# Designing a nanobody against YabP

Our target was the sporulation protein YabP from Shimazuella.

Target sequence: MVQDSNKHHELILTNRNELEVSGVTGIESFDSEEFLLSTEYGYLGIRGQELHLKNLDLEQGIVSIRGQFLDISYLDVNHPRSDKTKSVLGRLFR

Starting nanobody, numbered sequentially along the chain: DVQLQESGGGLVQAGGSLRLSCAASGSLLGFNMVGWWRQAPGKEREFVARILKGVGPKLADSVKGRFTISIDSAENTLALQMNRLKPEDTAVYYCFALRRTVYWGQGTQVTVSS

The two are predicted to dock like this:
Amino acid sequence: MVQDSNKHHELILTNRNELEVSGVTGIESFDSEEFLLSTEYGYLGIRGQELHLKNLDLEQGIVSIRGQFLDISYLDVNHPRSDKTKSVLGRLFR
Amino acid sequence: DVQLQESGGGLVQAGGSLRLSCAASGSLLGFNMVGWWRQAPGKEREFVARILKGVGPKLADSVKGRFTISIDSAENTLALQMNRLKPEDTAVYYCFALRRTVYWGQGTQVTVSS
Repeated sequence: MVQDSNKHHELILTNRNELEVSGVTGIESFDSEEFLLSTEYGYLGIRGQELHLKNLDLEQGIVSIRGQFLDISYLDVNHPRSDKTKSVLGRLFR
Repeated sequence: DVQLQESGGGLVQAGGSLRLSCAASGSLLGFNMVGWWRQAPGKEREFVARILKGVGPKLADSVKGRFTISIDSAENTLALQMNRLKPEDTAVYYCFALRRTVYWGQGTQVTVSS
């Protein structure tokens, strides 16, 4: 493994009610049931109930989410850039 | 730097209505998502409603049928129409806009008396 401090991505789920994600490059959408994050390793889809954004620090690339987590998955998206958010959300909402 | 300013909050009796507005320094249609969260005293911030570009509006279950969210593109304002208000709707309401990161307004107080 190459030790490259510029590219680090972790998911830390504590008690299934608190999620910290590093390596986050942006938030594409969020509400009380879904978060869609862009990360160093692709889009990360998060589904749950009563989700809320606890902390957001894109300078450090950290997002903290609290709630009842149901599904956390990476999404493979091969779409034109202009339609990227819409295409990924279409997959999540199917 | 995006600036958001809420207005329209105030005191209302239970069963009444309020309309919140959020003005943005940039075009609201240029954001992937816009919406509202609220925070009651001593509680964590709670989702209320959002409009997602290409998908449309979504409201929290606790406000469905009572609240409506809309964008007036000509006035460049985001609105939250709140009908049949209940004391549990009392909170500071925050407008937000999302473009890879989240921008928040400073909040407007809504107080519903019984």

However plausible they seem, the structures and binding effects here were all computed, not measured.

## 1. R to W at position 100

We began in the binder's CDR3 with R to W at position 100, and predicted binding was weaker. The arginine had made a salt bridge with target E28, a hydrogen bond to S38 and a backbone hydrogen bond with I27. The variant could not be placed reliably on the target, perhaps because a bulky ring suited this strand poorly. The starting design remained our best so far, the incumbent.

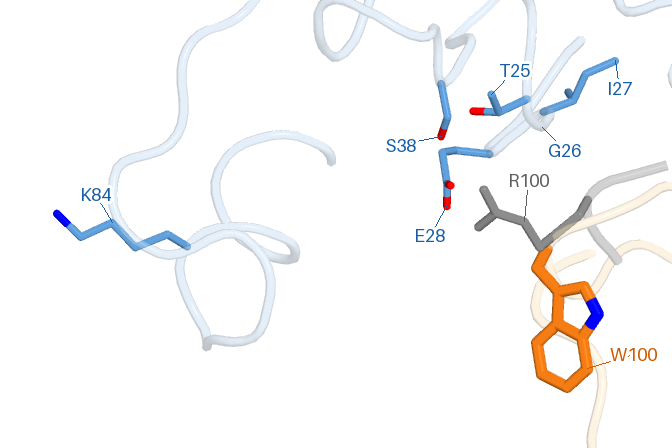
R to W at position 100 near target I27, E28 and S38, with the old side chain gray, the new one orange and target residues blue. Throughout, dashed lines are the polar contacts of just the one model drawn; some don't hold up in repeat predictions, and the text doesn't count them.

## 2. G to L at position 54

Moving to CDR2, G to L at position 54 was predicted to destabilize the complex. The glycine had no lasting contact with the target and the variant had no dependable binding geometry, so contacts did not explain the loss. Possibly the loop needed glycine's backbone freedom.

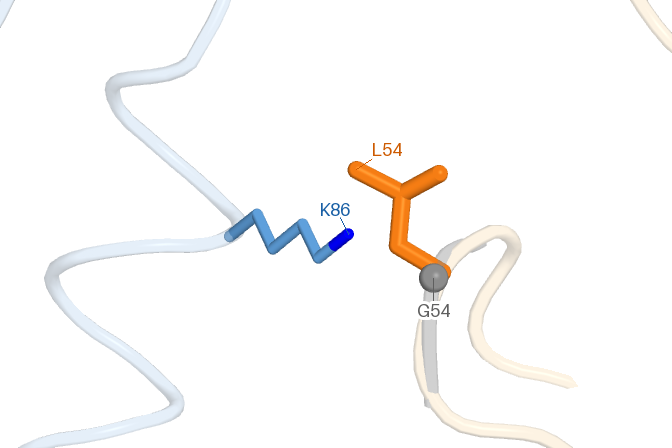
G to L at position 54, overlaid on the earlier pose near target K86.

## 3. Positions 50 and 98

With R to G at position 50 and L to V at position 98, predicted affinity fell sharply. Binder R50 had formed a salt bridge with target D31, while L98 lay against the target strand from I27 to F30. Glycine removed the charge, valine shortened the hydrophobic reach, and no convincing complex emerged. Either mutation could have been responsible.

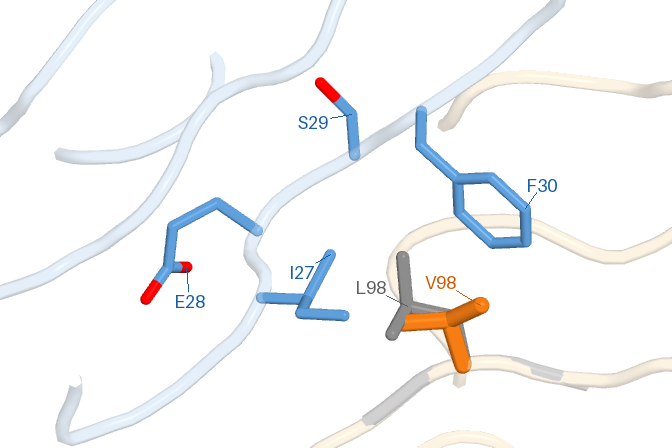
L to V at position 98, overlaid on the earlier pose beside target I27 through F30.

## 4. V to F at position 102

Next came V to F at position 102, which was predicted to bind much more weakly. This CDR3 valine had rested against target F30 and L56. You might expect a larger hydrophobic residue to suit such partners, but the variant found no clear way to dock, suggesting too little room for a ring.

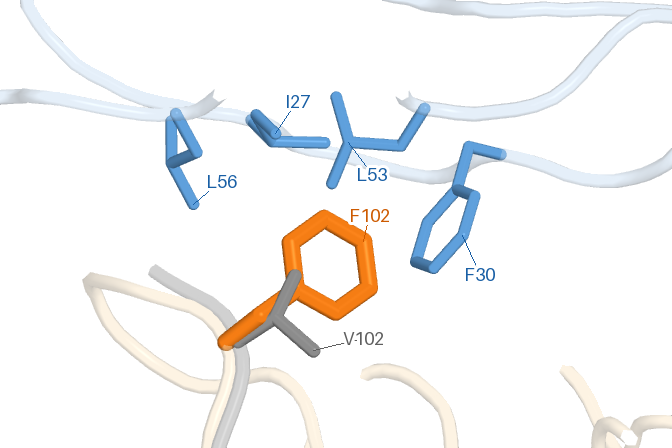
V to F at position 102, superimposed on the earlier pose with target I27, F30, L53 and L56.

## 5. Positions 52, 98 and 101

This variant combined L to W at position 52, L to A at position 98 and T to F at position 101. The modelled interface deteriorated badly. Binder L52 had touched target S29, L89 and F93, whereas T101 only grazed I27, L56 and L58. Alanine probably gave up much of L98's packing against the strand, but without a trustworthy structure or separate mutations we could not divide the blame.

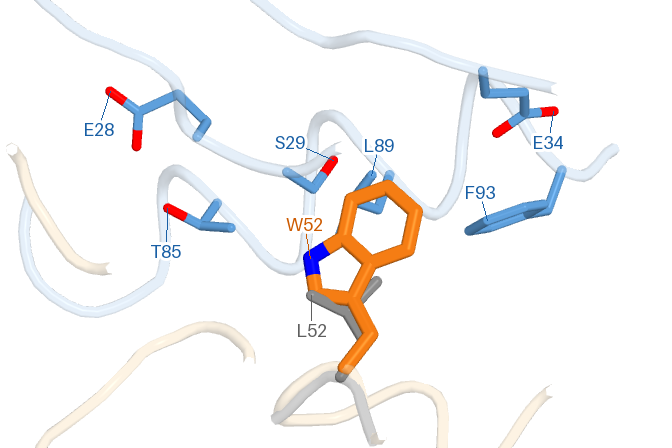
L to W at position 52, overlaid on the earlier pose near target S29, L89 and F93.

## 6. Positions 58, 98 and 101

After K to T at position 58, L to Y at position 98 and T to S at position 101, predicted binding was far weaker. Binder K58 had formed salt bridges with target D31 and E33, which a short, neutral threonine could not replace. Tyrosine may also have crowded the target strand, though the variant's placement was too uncertain to tell.

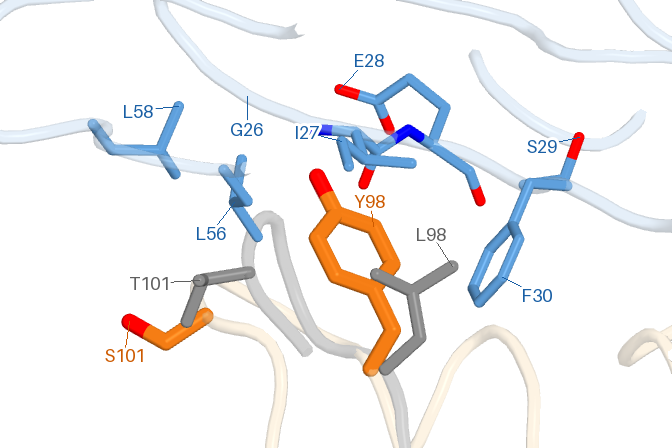
L to Y at position 98 and T to S at position 101, set on the earlier pose with target G26 through F30, L56 and L58.

## 7. Positions 52 and 102

Pairing L to W at position 52 with V to F at position 102 was predicted to destabilize the complex severely. Large rings replaced the side chains that had met target L89 and F93 on one hand, and F30 and L56 on the other. No reliable arrangement resulted. Since F102 had been very costly alone, we learned little about the tryptophan.

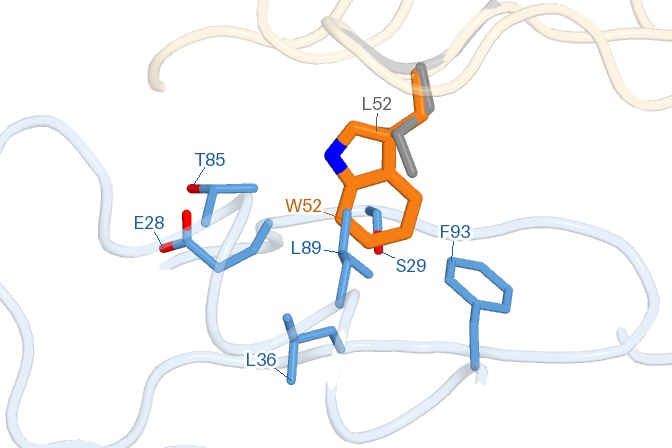
L to W at position 52, superimposed on the earlier pose with target S29, L36, L89 and F93.

## 8. Positions 54, 96 and 98

Here we had G to S at position 54, F to L at position 96 and L to Y at position 98, and predicted affinity dropped steeply. Binder F96 and L98 had both leaned on target F30, so that cluster may have been disrupted. The new contacts could not be resolved, but notice that tyrosine at 98 had again accompanied a large loss.

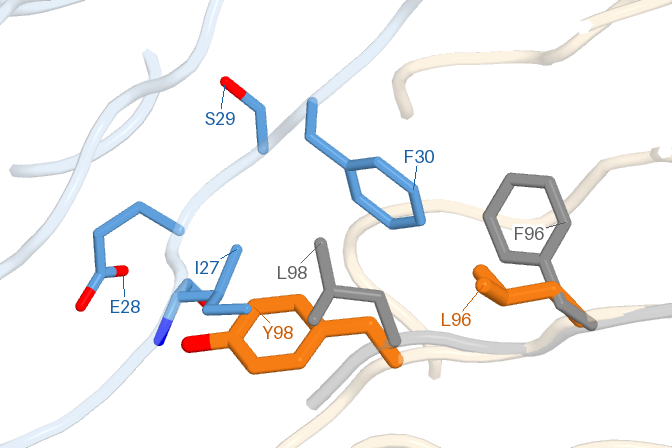
L to Y at position 98 and F to L at position 96, overlaid on the earlier pose beside target I27 through F30.

## 9. L to F at position 98

What about L to F at position 98 alone? That variant was predicted to bind far more weakly, and it had no well-defined position on the target. Phenylalanine kept the hydrophobic character, so the likely problem was shape: a flat ring could not sit along target I27 to F30 as the branched leucine had.

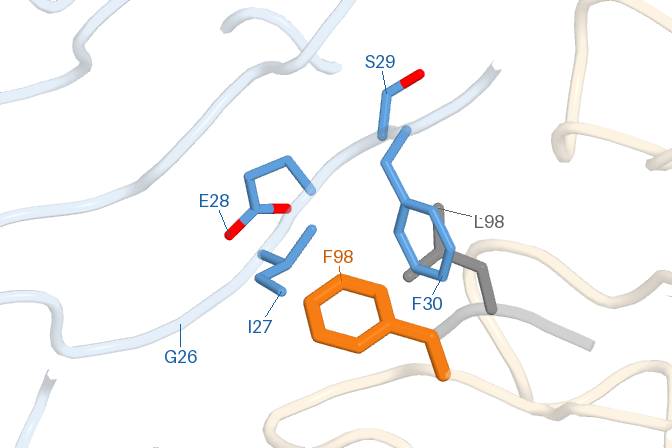
L to F at position 98 with target G26 through F30.

## 10. L to F at position 52

Back in CDR2, with L to F at position 52, the modelled interface deteriorated greatly. Leucine's contacts with target S29, L89 and F93 gave way to an uncertain placement. A rigid ring seemed unwelcome here, even with an aromatic target residue nearby.

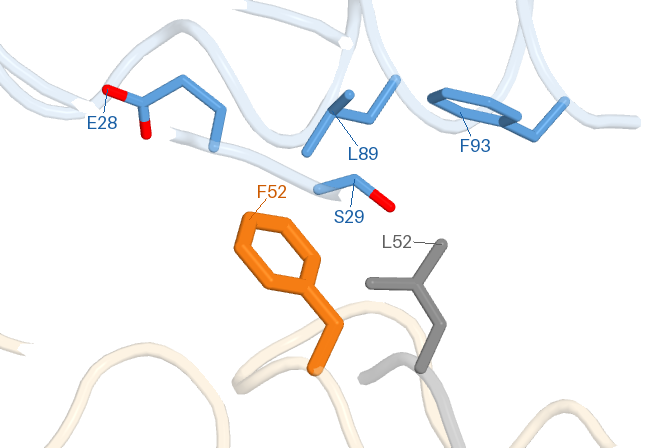
L to F at position 52 with target E28, S29, L89 and F93.

## 11. R to Q at position 50

The mutation R to Q at position 50 made predicted binding much weaker. Glutamine could still donate hydrogen bonds, but it lacked the reach and charge with which arginine had engaged target D31. No credible complex was found, which suggested that polarity alone was insufficient.

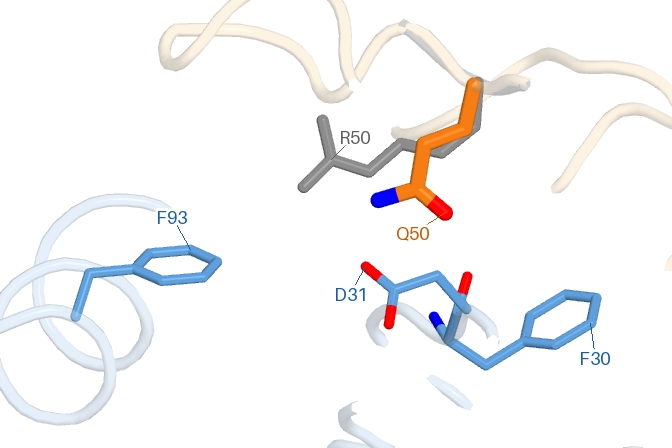
R to Q at position 50, set on the earlier pose near target F30, D31 and F93.

## 12. R to G at position 100

With R to G at position 100, predicted affinity rose, and we had a new incumbent. Arginine's bonds to target I27, E28 and S38 were gone, and glycine merely brushed G26 and I27. But look at the framework: binder W37 gained packing against target F35 and L53, and binder E44 against K54. Removing the side chain may have let the whole nanobody settle better, something tryptophan would not have allowed.

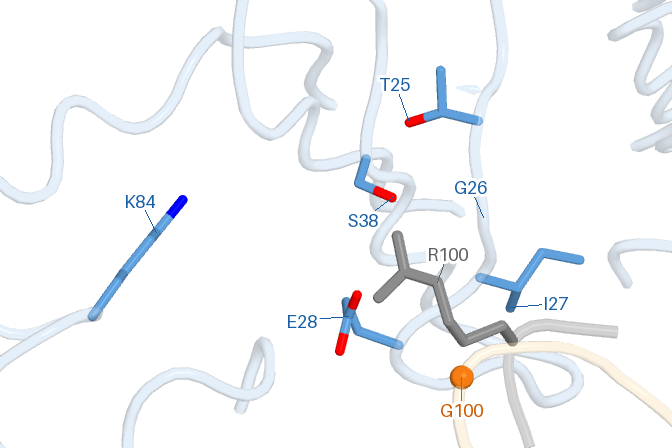
R to G at position 100 with target G26, I27, E28 and S38.

## 13. Positions 52 and 58

On that background, L to N at position 52 and K to I at position 58 were predicted to destabilize the complex greatly. In the incumbent, L52 no longer held a steady contact, while K58 still paired with target D31 and E33. Losing that positive charge was therefore the likelier cause, although it was not isolated and the variant's geometry was unreliable.

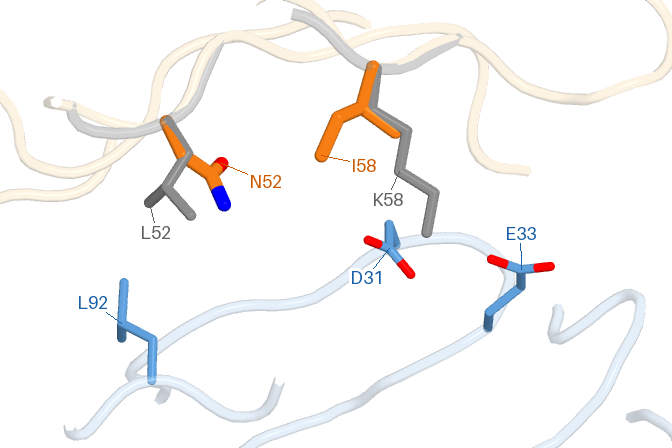
K to I at position 58 and L to N at position 52, overlaid on the earlier pose with target D31, E33 and L92.

## 14. Positions 33 and 101

A variant carrying M to Q at position 33 and T to D at position 101 was predicted to bind more tightly, so both were carried forward. In CDR1, glutamine kept methionine's contact with target S29 and added a hydrogen bond to the F30 backbone. Aspartate, like threonine, only skimmed target L58. Elsewhere, binder V102 gained contact with L58, while L98 lost contact with E28. Neither mutation could claim the credit alone.

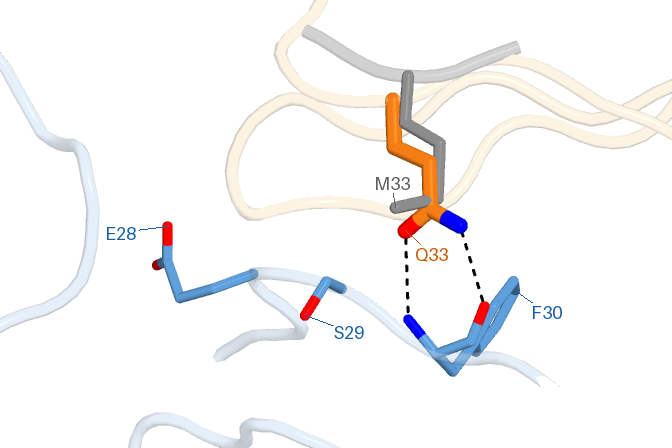
M to Q at position 33 with target E28, S29 and F30.

## 15. Positions 30, 52 and 57

Then came G to S at position 30, L to K at position 52 and P to I at position 57. The modelled interface improved, and this became the incumbent. Where leucine had hardly reached target S29, the flexible lysine packed against it and formed a hydrogen bond. Binder positions 30 and 57 made no steady contact before or after, and binder N32 lost its hydrogen bond to the target E28 backbone. Lysine offered the visible explanation, but the other mutations might have helped through loop shape.

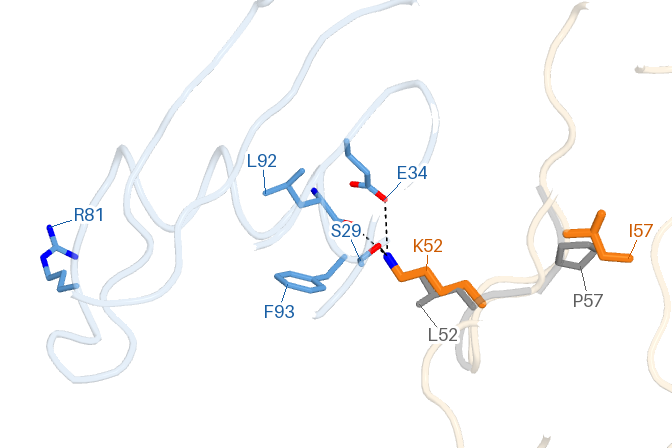
L to K at position 52 and P to I at position 57 with target S29, E34, L92 and F93.

## 16. F to L at position 96

Taken by itself, F to L at position 96 lowered predicted affinity. Leucine still touched target F30, but the nanobody shifted. Binder L98 and G100 picked up contacts with target E28, while W37 lost F35 and L53, and E44 lost K54. Those were the very contacts that had arrived with G100, so the ring of F96 may have helped hold that orientation.

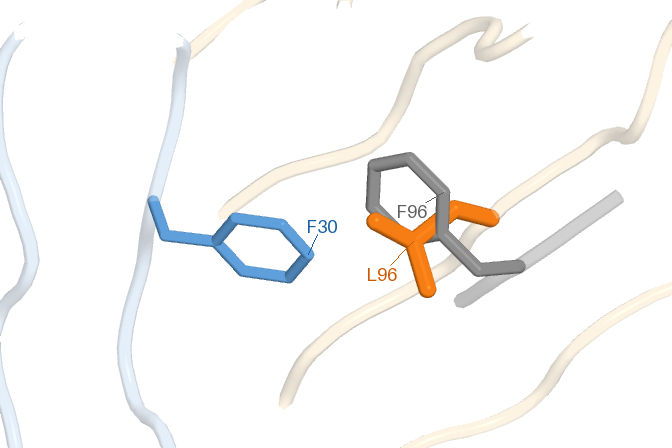
F to L at position 96 with target F30.

## 17. L to F at position 98

We then met L to F at position 98 on the current incumbent, and predicted binding was again far weaker. Leucine had fitted against target I27, S29 and F30, whereas phenylalanine left no dependable model of the complex. The intervening mutations had apparently made no room for a ring.

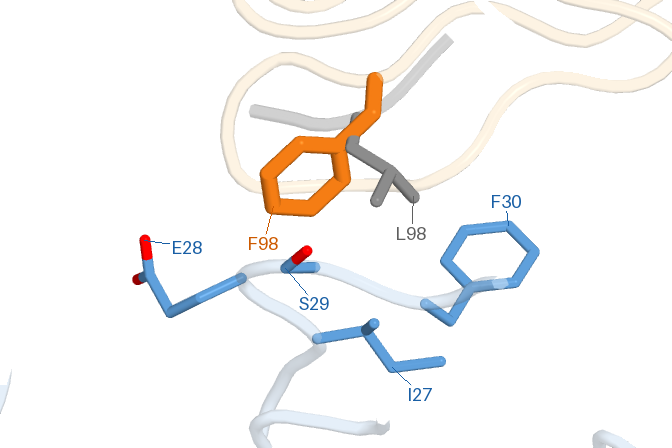
L to F at position 98 with target I27 through F30.

## 18. Q to M at position 33

Restoring the original residue, Q to M at position 33, was predicted to stabilize the complex, and it was kept. Methionine traded the hydrogen bond to the target F30 backbone for packing against that residue, while retaining S29. Binder R50 and K52 also gained hydrogen bonds to the backbones of target R94 and F93, respectively. So the gain in variant 14 may have come from D101, or the preference at 33 may have changed with its surroundings.

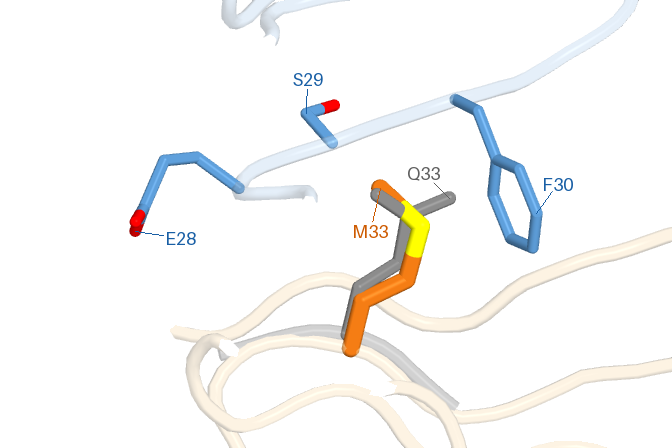
Q to M at position 33 with target E28, S29 and F30.

## What this target wanted from a binder

Variant 18 was the best overall, predicted to bind far more tightly than the start. It carried G to S at position 30, L to K at position 52, P to I at position 57, R to G at position 100 and T to D at position 101.

Final sequence: DVQLQESGGGLVQAGGSLRLSCAASGSLLSFNMVGWWRQAPGKEREFVARIKKGVGIKLADSVKGRFTISIDSAENTLALQMNRLKPEDTAVYYCFALRGDVYWGQGTQVTVSS

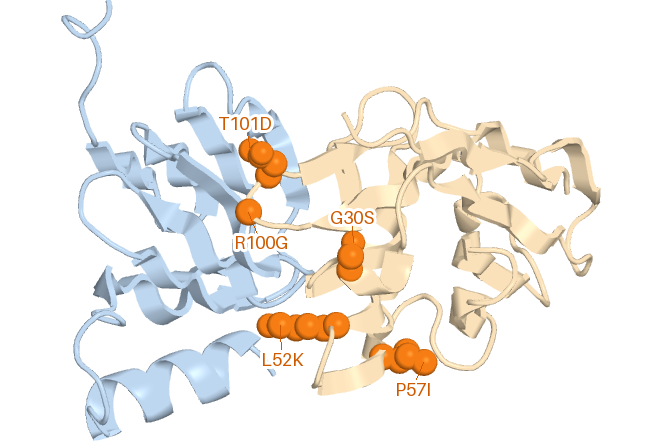
The whole final complex, with the target pale blue, the binder pale orange and side chains that differ from the start as orange spheres.

First, the predictions favored a closely fitted hydrophobic cluster around target F30, built from binder M33, W37, F96, L98 and W104, with V102 against target L56. Leucine at 98 and valine at 102 both did far better than phenylalanine, whereas 96 preferred its ring to leucine. The framework, never mutated, extended this surface: W37 and W104 reached target L53, R45 paired with its backbone, and E44 formed a salt bridge with R66.

Second, they favored long, positively charged side chains in CDR2. Binder K58 faced the acidic target D31 and E33, K52 bonded to S29 and the F93 backbone, and R50, initially paired with D31, ended up bonded to the R94 backbone. The evidence was firmest for R50, since neither lysine was introduced or removed alone.

Finally, they favored glycine at 100, which in the final model bonded to target I27 through backbone alone, and keeping glycine at 54. The changes to avoid, on these predictions, were aromatic rings at binder positions 52, 98, 100 and 102, and loss of the positive charge at 50 and probably at 58.